Interviewer: The target is a YjcQ family protein from Sporomusaceae: MRSDLLLKLTQTHLENQDGPWENVSLTGPHDLILIRLCQAQQTQQNFKAINAAALGFDPRIFSMALKYLEKQGYLKGVVYTYQEDDPYPTNVDLSQAQVTAAGEAYEKKLG

The starting minibinder is: SNSWLEFLKSFDDEDAKNFVKFGIESFDEKARRELEERGEISRRTREMGLNYALVLLEYEKRMAQ

Here is the predicted structure of the unmutated complex.
Amino acid sequence: MRSDLLLKLTQTHLENQDGPWENVSLTGPHDLILIRLCQAQQTQQNFKAINAAALGFDPRIFSMALKYLEKQGYLKGVVYTYQEDDPYPTNVDLSQAQVTAAGEAYEKKLG
Amino acid sequence: SNSWLEFLKSFDDEDAKNFVKFGIESFDEKARRELEERGEISRRTREMGLNYALVLLEYEKRMAQ
């Protein structure tokens, strides 16, 4: 799997290691999404600002990260939409979703 | 531990390969659009790309046999 832009970006990062780029982490999509959901829930805001486009994720990665969070018991109430021949959900509705106490506890361990 | 690897490990190899592919394709599309429209790739998109580059390298390391 190859991207000329990705290769160029990696080389530029290696050449400029004394900036914000040196702090890039391998935080997975499930953790990033959960952090944002917890922040919204703790301030009693809805989840409308938390979507694949806003966080910079492929919609299928975003959806499967949400499924992961539900499987772990960290999140509940997500509604998933599938296209006919796609095994991955391509759209989600978070309007009735809720981060569980276990999800909030896990998020605190992330720091 | 690597949070992306934890996520990928929860899926079989075919799904994990697809997710890496989806991420790189999403980055490439977004970066190309930003370059065309603005003449540069935004910091947010560059960070996204570096995350996927690191994930790809680790995925290839796991699949190197």
């Amino acid at each position: 799997m190859r991207s000329d832009l990705l290769l160029k970006l990696t080389q530029t990062h290696l050449e400029n290691q004394d900036g914000p780029w040196e702090n890039v982490s391998l935080t997975g999509p499930h953790d990033l999404i959960l952090i944002r959901l917890c922040q919204a829930q703790q301030t009693q805001q809805n989840f409308k600002a938390i979507n694949a486009a806003a966080l910079g994720f492929d919609p299928r990665i975003f959806s499967m990260a949400l499924k992961y969070l539900e499987k772990q018991g960290y999140l509940k109430g997500v509604v998933y939409t599938y296209q006919e021949d796609d095994p991955y959900p391509t759209n989600v509705d978070l309007s009735q979703a809720q981060v569980t106490a276990a999800g909030e506890a896990y998020e605190k361990k992330l720091g | 531990s690597n949070s992306w690897l934890e996520f990928l490990k929860s899926f079989d190899d075919e799904d994990a390969k697809n997710f890496v592919k989806f991420g790189i394709e999403s980055f490439d599309e977004k970066a190309r659009r930003e370059l065309e429209e603005r003449g540069e790739i935004s910091r947010r998109t560059r960070e996204m790309g570096l995350n996927y580059a690191l994930v790809l390298l680790e995925y290839e390391k796991r699949m190197a046999q």

Designer: All structures and binding outcomes here are computed predictions, with no measurements behind them.

Interviewer: Binder Leu54, in helix 3, rests against target Val24 and Leu26. Does the L54M candidate lose affinity?

Designer: No, predicted affinity is preserved, and the baseline stays. Methionine keeps target Leu26 and trades Val24 for Trp21, so one hydrophobic side chain seems able to stand in for another.

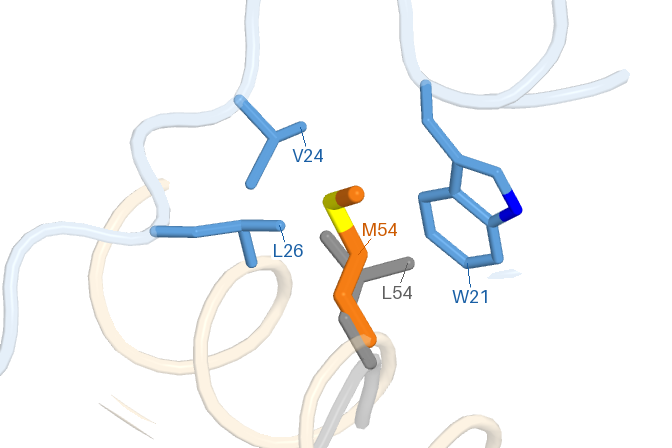
L54M beside target Trp21, Val24 and Leu26, with the old side chain gray, the new one orange and target residues blue. In every panel, a dashed line is a polar contact in that particular model; a bond that most other predictions lack is treated as absent in the text.

Interviewer: Binder Phe22, in helix 2, contacts target Asp58, Arg60, Ile61 and Tyr88. Does F22N compromise recognition?

Designer: Yes, predicted recognition is severely compromised. No reliable bound arrangement emerges, so the new contacts are unknown. A small polar amide probably cannot replace a ring spanning that patch.

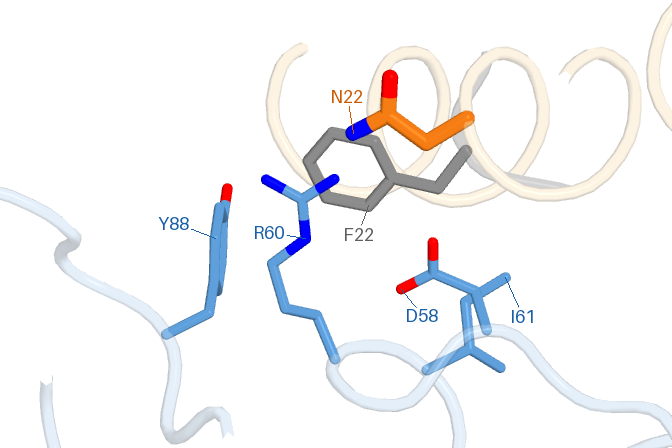
F22N laid onto the baseline pose, with target Asp58, Arg60, Ile61 and Tyr88.

Interviewer: Binder Arg32, in helix 2, lies against target Leu5. What would you anticipate from R32F?

Designer: A large decline in predicted binding. The candidate cannot be placed on the target with confidence. Phenylalanine would seem to suit a leucine neighbour, so the old contact does not explain this.

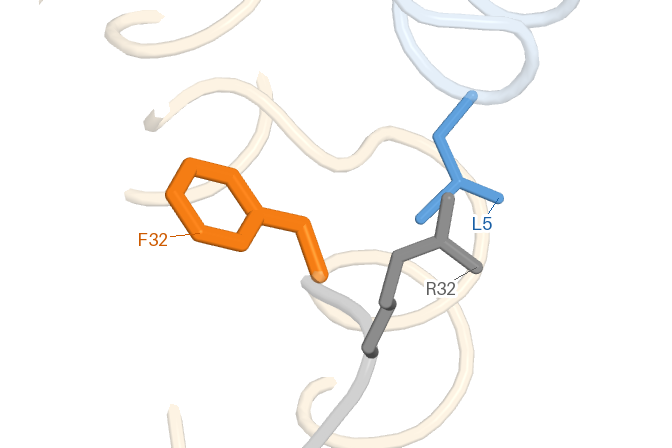
R32F laid onto the baseline pose, with target Leu5.

Interviewer: Binder Val20, in helix 2, has no consistent target contact. Does V20L lose or gain affinity?

Designer: It gains a great deal of predicted affinity and becomes the baseline. Leucine makes no consistent contact either. Its extra hydrophobic bulk may improve packing within the binder, though that is only an inference.

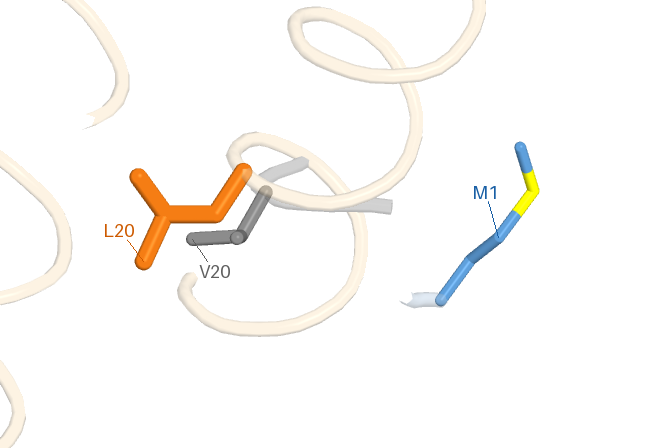
V20L with target Met1.

Interviewer: Binder Asp28, in helix 2, touches and hydrogen-bonds to target Ser3. Does D28E make the binder stick better?

Designer: Yes, predicted binding improves, and the baseline now carries V20L and D28E. Glutamate keeps both interactions. Binder Leu20 now reaches target Met1 and binder Phe22 reaches target Met64, while binder Trp4 and Phe19 lose some contacts. The longer side chain may let the helix settle differently while holding its hydrogen bond.

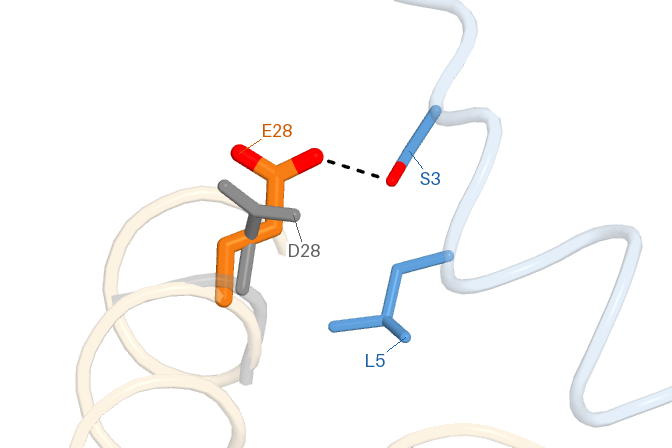
D28E with target Ser3 and Leu5.

Interviewer: Binder Lys30, in helix 2, leans on target Gly56. Would K30T compromise the binder's hold?

Designer: Unlikely; the modelled hold stays about the same, so lysine remains. Threonine has no lasting target contact, which suggests that touching Gly56 contributes little.

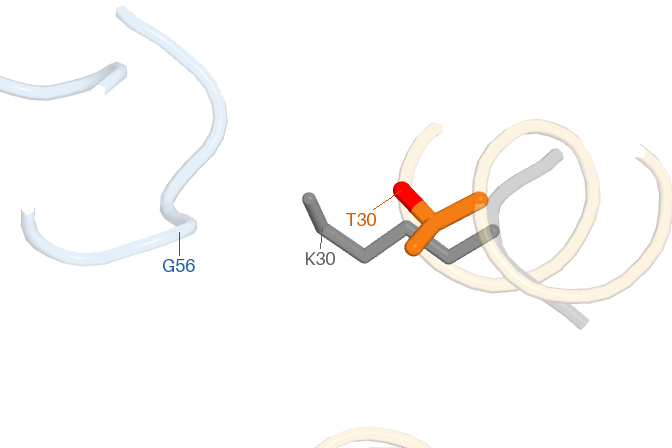
K30T with target Gly56.

Interviewer: Binder Asp15, in helix 2, sits against target Tyr88 and hydrogen-bonds to it. Does the D15R candidate lose affinity?

Designer: Yes, predicted affinity falls sharply, and no dependable complex emerges. A short carboxylate can accept a hydrogen bond from the tyrosine hydroxyl, a role that long, positive arginine probably cannot fill.

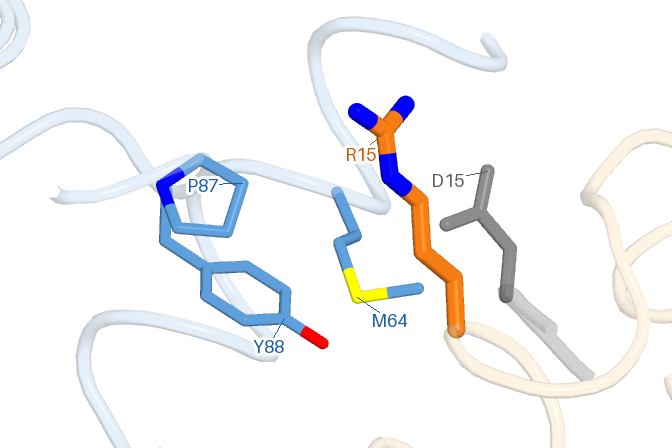
D15R with target Met64, Pro87 and Tyr88.

Interviewer: In the current baseline, binder Leu54 touches target Trp21. Does L54E compromise recognition?

Designer: Yes, predicted recognition suffers badly. Glutamate lies against target Leu26 instead, and contacts shift around binder Trp4 and Phe19. Since methionine is tolerated, the likely cost is putting a charge on a hydrophobic surface.

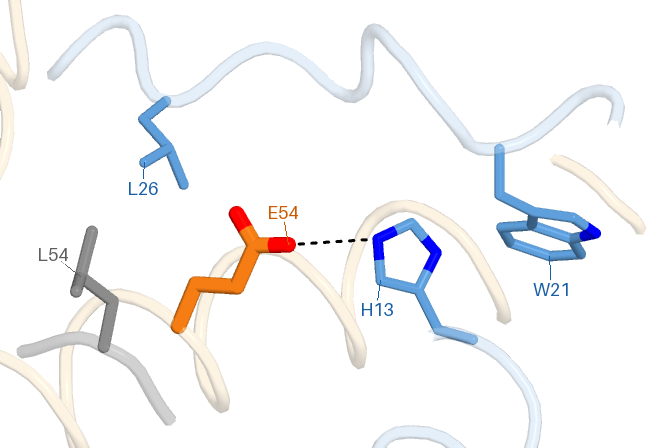
L54E with target His13, Trp21 and Leu26.

Interviewer: Binder Leu20 now rests on target Met1. What outcome would you anticipate from L20K?

Designer: A steep decline in computed binding. Lysine keeps no regular target contact, and binder Phe22 loses target Met64. Taken with V20L, this suggests that the position needs hydrophobic bulk, and that length alone is not enough.

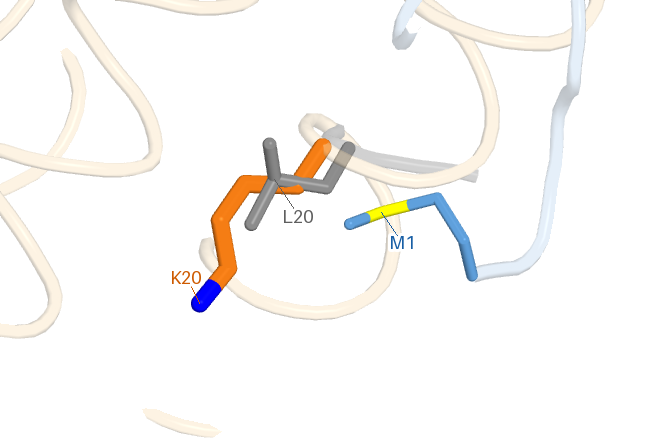
L20K with target Met1.

Interviewer: Binder Phe22 now meets target Arg60, Ile61, Met64 and Tyr88. Does F22V gain or lose affinity against the baseline?

Designer: It loses heavily in predicted affinity, with no trustworthy placement on the target. Valine is hydrophobic yet fares poorly, as asparagine does, so the ring's size and shape probably matter.

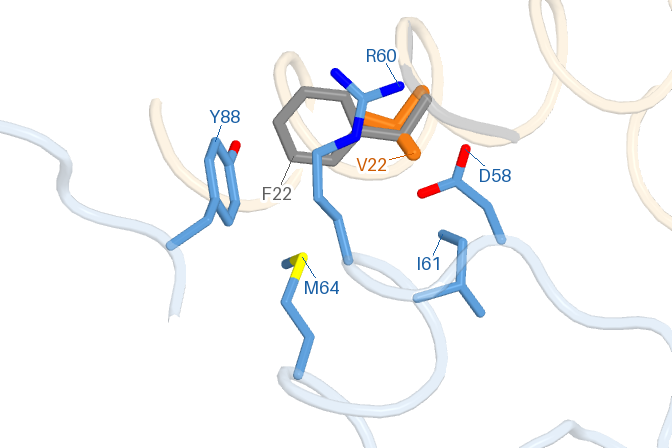
F22V with target Asp58, Arg60, Ile61, Met64 and Tyr88.

Interviewer: Binder Phe11, in a loop, contacts target Met64. Does F11L make the binder stick better?

Designer: No, predicted binding stays roughly where it is, and the edit is not kept. Leucine loses steady contact with the target. That may matter little because binder Phe19 and Phe22 also cover target Met64.

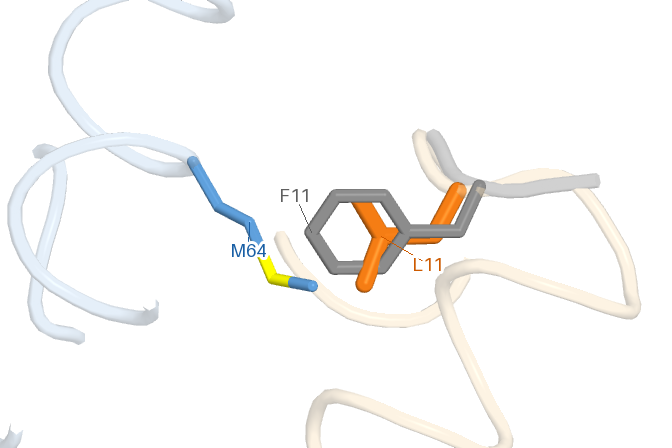
F11L with target Met64.

Interviewer: Binder Glu47, in helix 3, lies against target Val24. Would E47Y weaken the hold?

Designer: Probably not; the expected hold is similar, and the baseline stands. Tyrosine only grazes target Pro20 and Ser25, and binder Arg43 loses its hydrogen bond to the backbone of target Asn23. The ring apparently finds no pocket to fill.

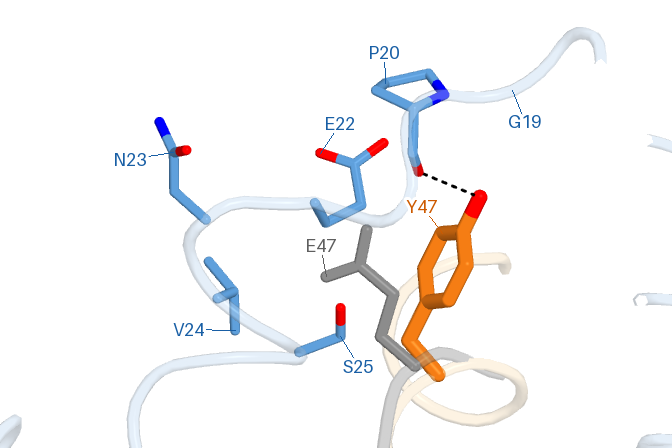
E47Y with target Pro20, Asn23, Val24 and Ser25.

Interviewer: Binder Leu56, in helix 3, touches target Met1. Does the L56Q candidate lose affinity?

Designer: Yes, predicted affinity drops. Glutamine just brushes target Arg2, and binder Leu20 also loses target Met1. A polar amide probably loosens the hydrophobic cluster around that methionine.

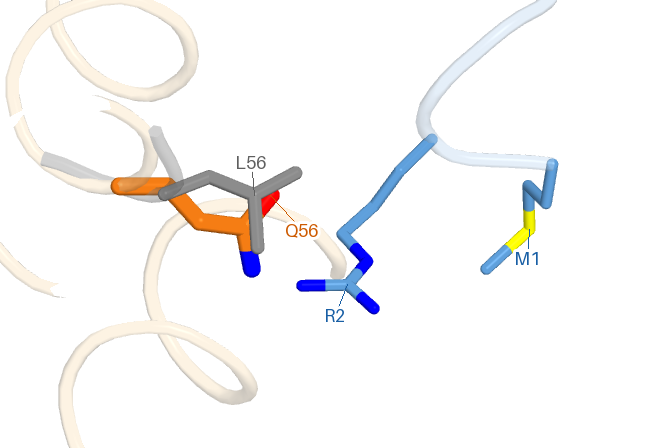
L56Q with target Met1 and Arg2.

Interviewer: Binder Leu54 sits against target Trp21. Does L54M compromise recognition now that the baseline carries V20L and D28E?

Designer: No, predicted recognition is essentially unaffected, and leucine stays. Methionine makes only faint contact with target Leu26. Being nonpolar seems to matter more here than any particular contact.

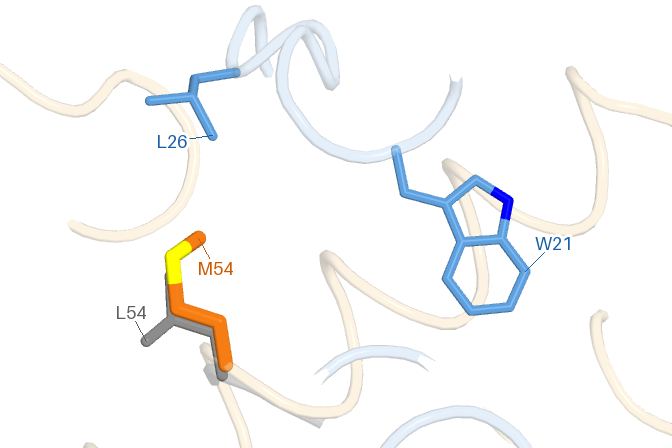
L54M with target Trp21 and Leu26.

Interviewer: Binder Arg46, in helix 3, rests on target Leu9. What would you expect from R46N?

Designer: Essentially no change in predicted binding, so arginine stays. The shorter asparagine scarcely reaches target Leu9, which binder Phe27 and Leu50 may already cover well enough.

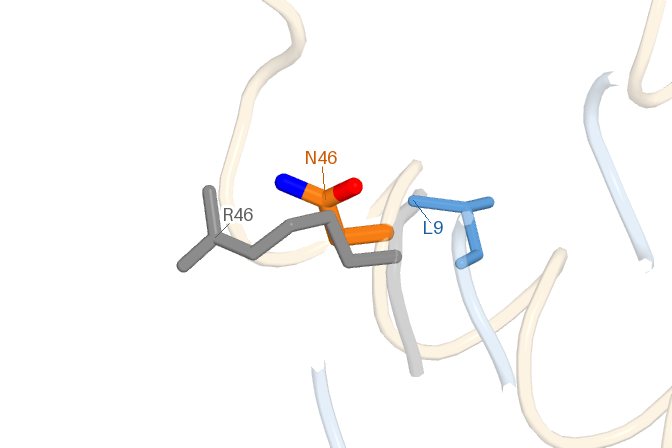
R46N with target Leu9.

Interviewer: Binder Ile24, in helix 2, fits against target Met1 and Leu6. Does I24Y lose or gain affinity?

Designer: It loses a great deal of predicted affinity. Tyrosine keeps target Leu6 but not Met1, and binder Phe19, Leu20 and Phe22 lose target Ile61, Met1 and Met64 respectively. The ring is probably too bulky and shifts the helix.

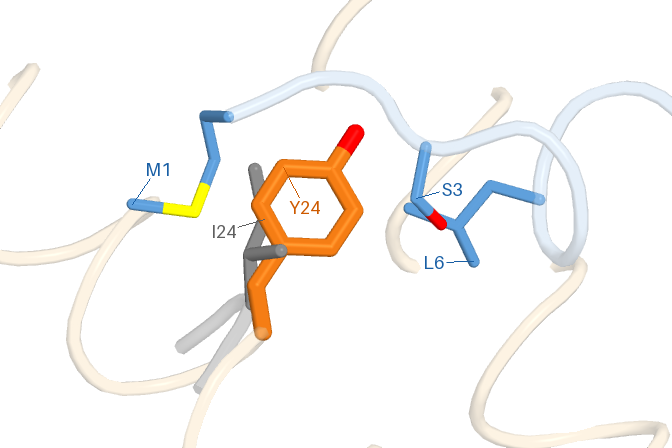
I24Y with target Met1, Ser3 and Leu6.

Interviewer: Which design is best overall?

Designer: The one carrying V20L and D28E, which has a confidently modelled interface and is predicted to bind far better than the start: SNSWLEFLKSFDDEDAKNFLKFGIESFEEKARRELEERGEISRRTREMGLNYALVLLEYEKRMAQ

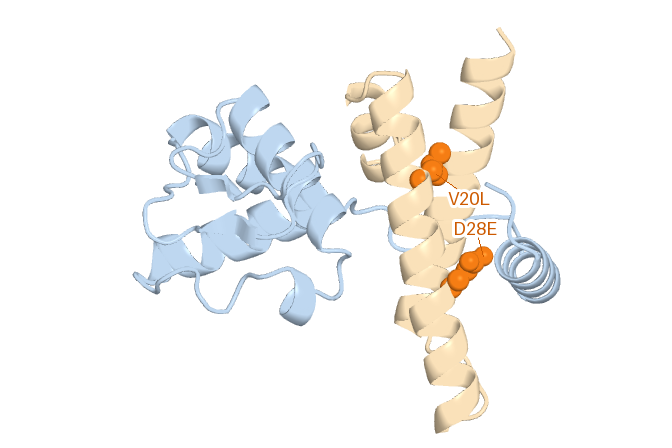
The final complex, with the target pale blue, the binder pale orange and the V20L and D28E side chains as orange spheres.

Interviewer: What does this target want from a binder?

Designer: Along binder helix 2, the predictions favor a large ring at Phe22 against target Arg60, Ile61, Met64 and Tyr88. They also favor hydrogen-bond acceptors at binder Asp15 and Glu28, facing target Tyr88 and Ser3 respectively. Around target Met1, they favor aliphatic side chains at binder Leu20, Ile24 and Leu56, while binder position 54 takes leucine or methionine.

Binder Trp4, Phe7, Phe27 and Leu50 also make broad modelled contacts, but no edit tests them. Binder positions 11, 30, 46 and 47 each tolerate the replacement tried, without clear gain.

In the binder, the predictions argue against a smaller residue at 22, arginine at 15, lysine at 20, tyrosine at 24, glutamate at 54 and glutamine at 56, as well as phenylalanine at 32 for unclear reasons. Overall, they favor hydrophobic side chains sized to fit each patch, with acidic ones placed to meet the target's hydroxyl groups.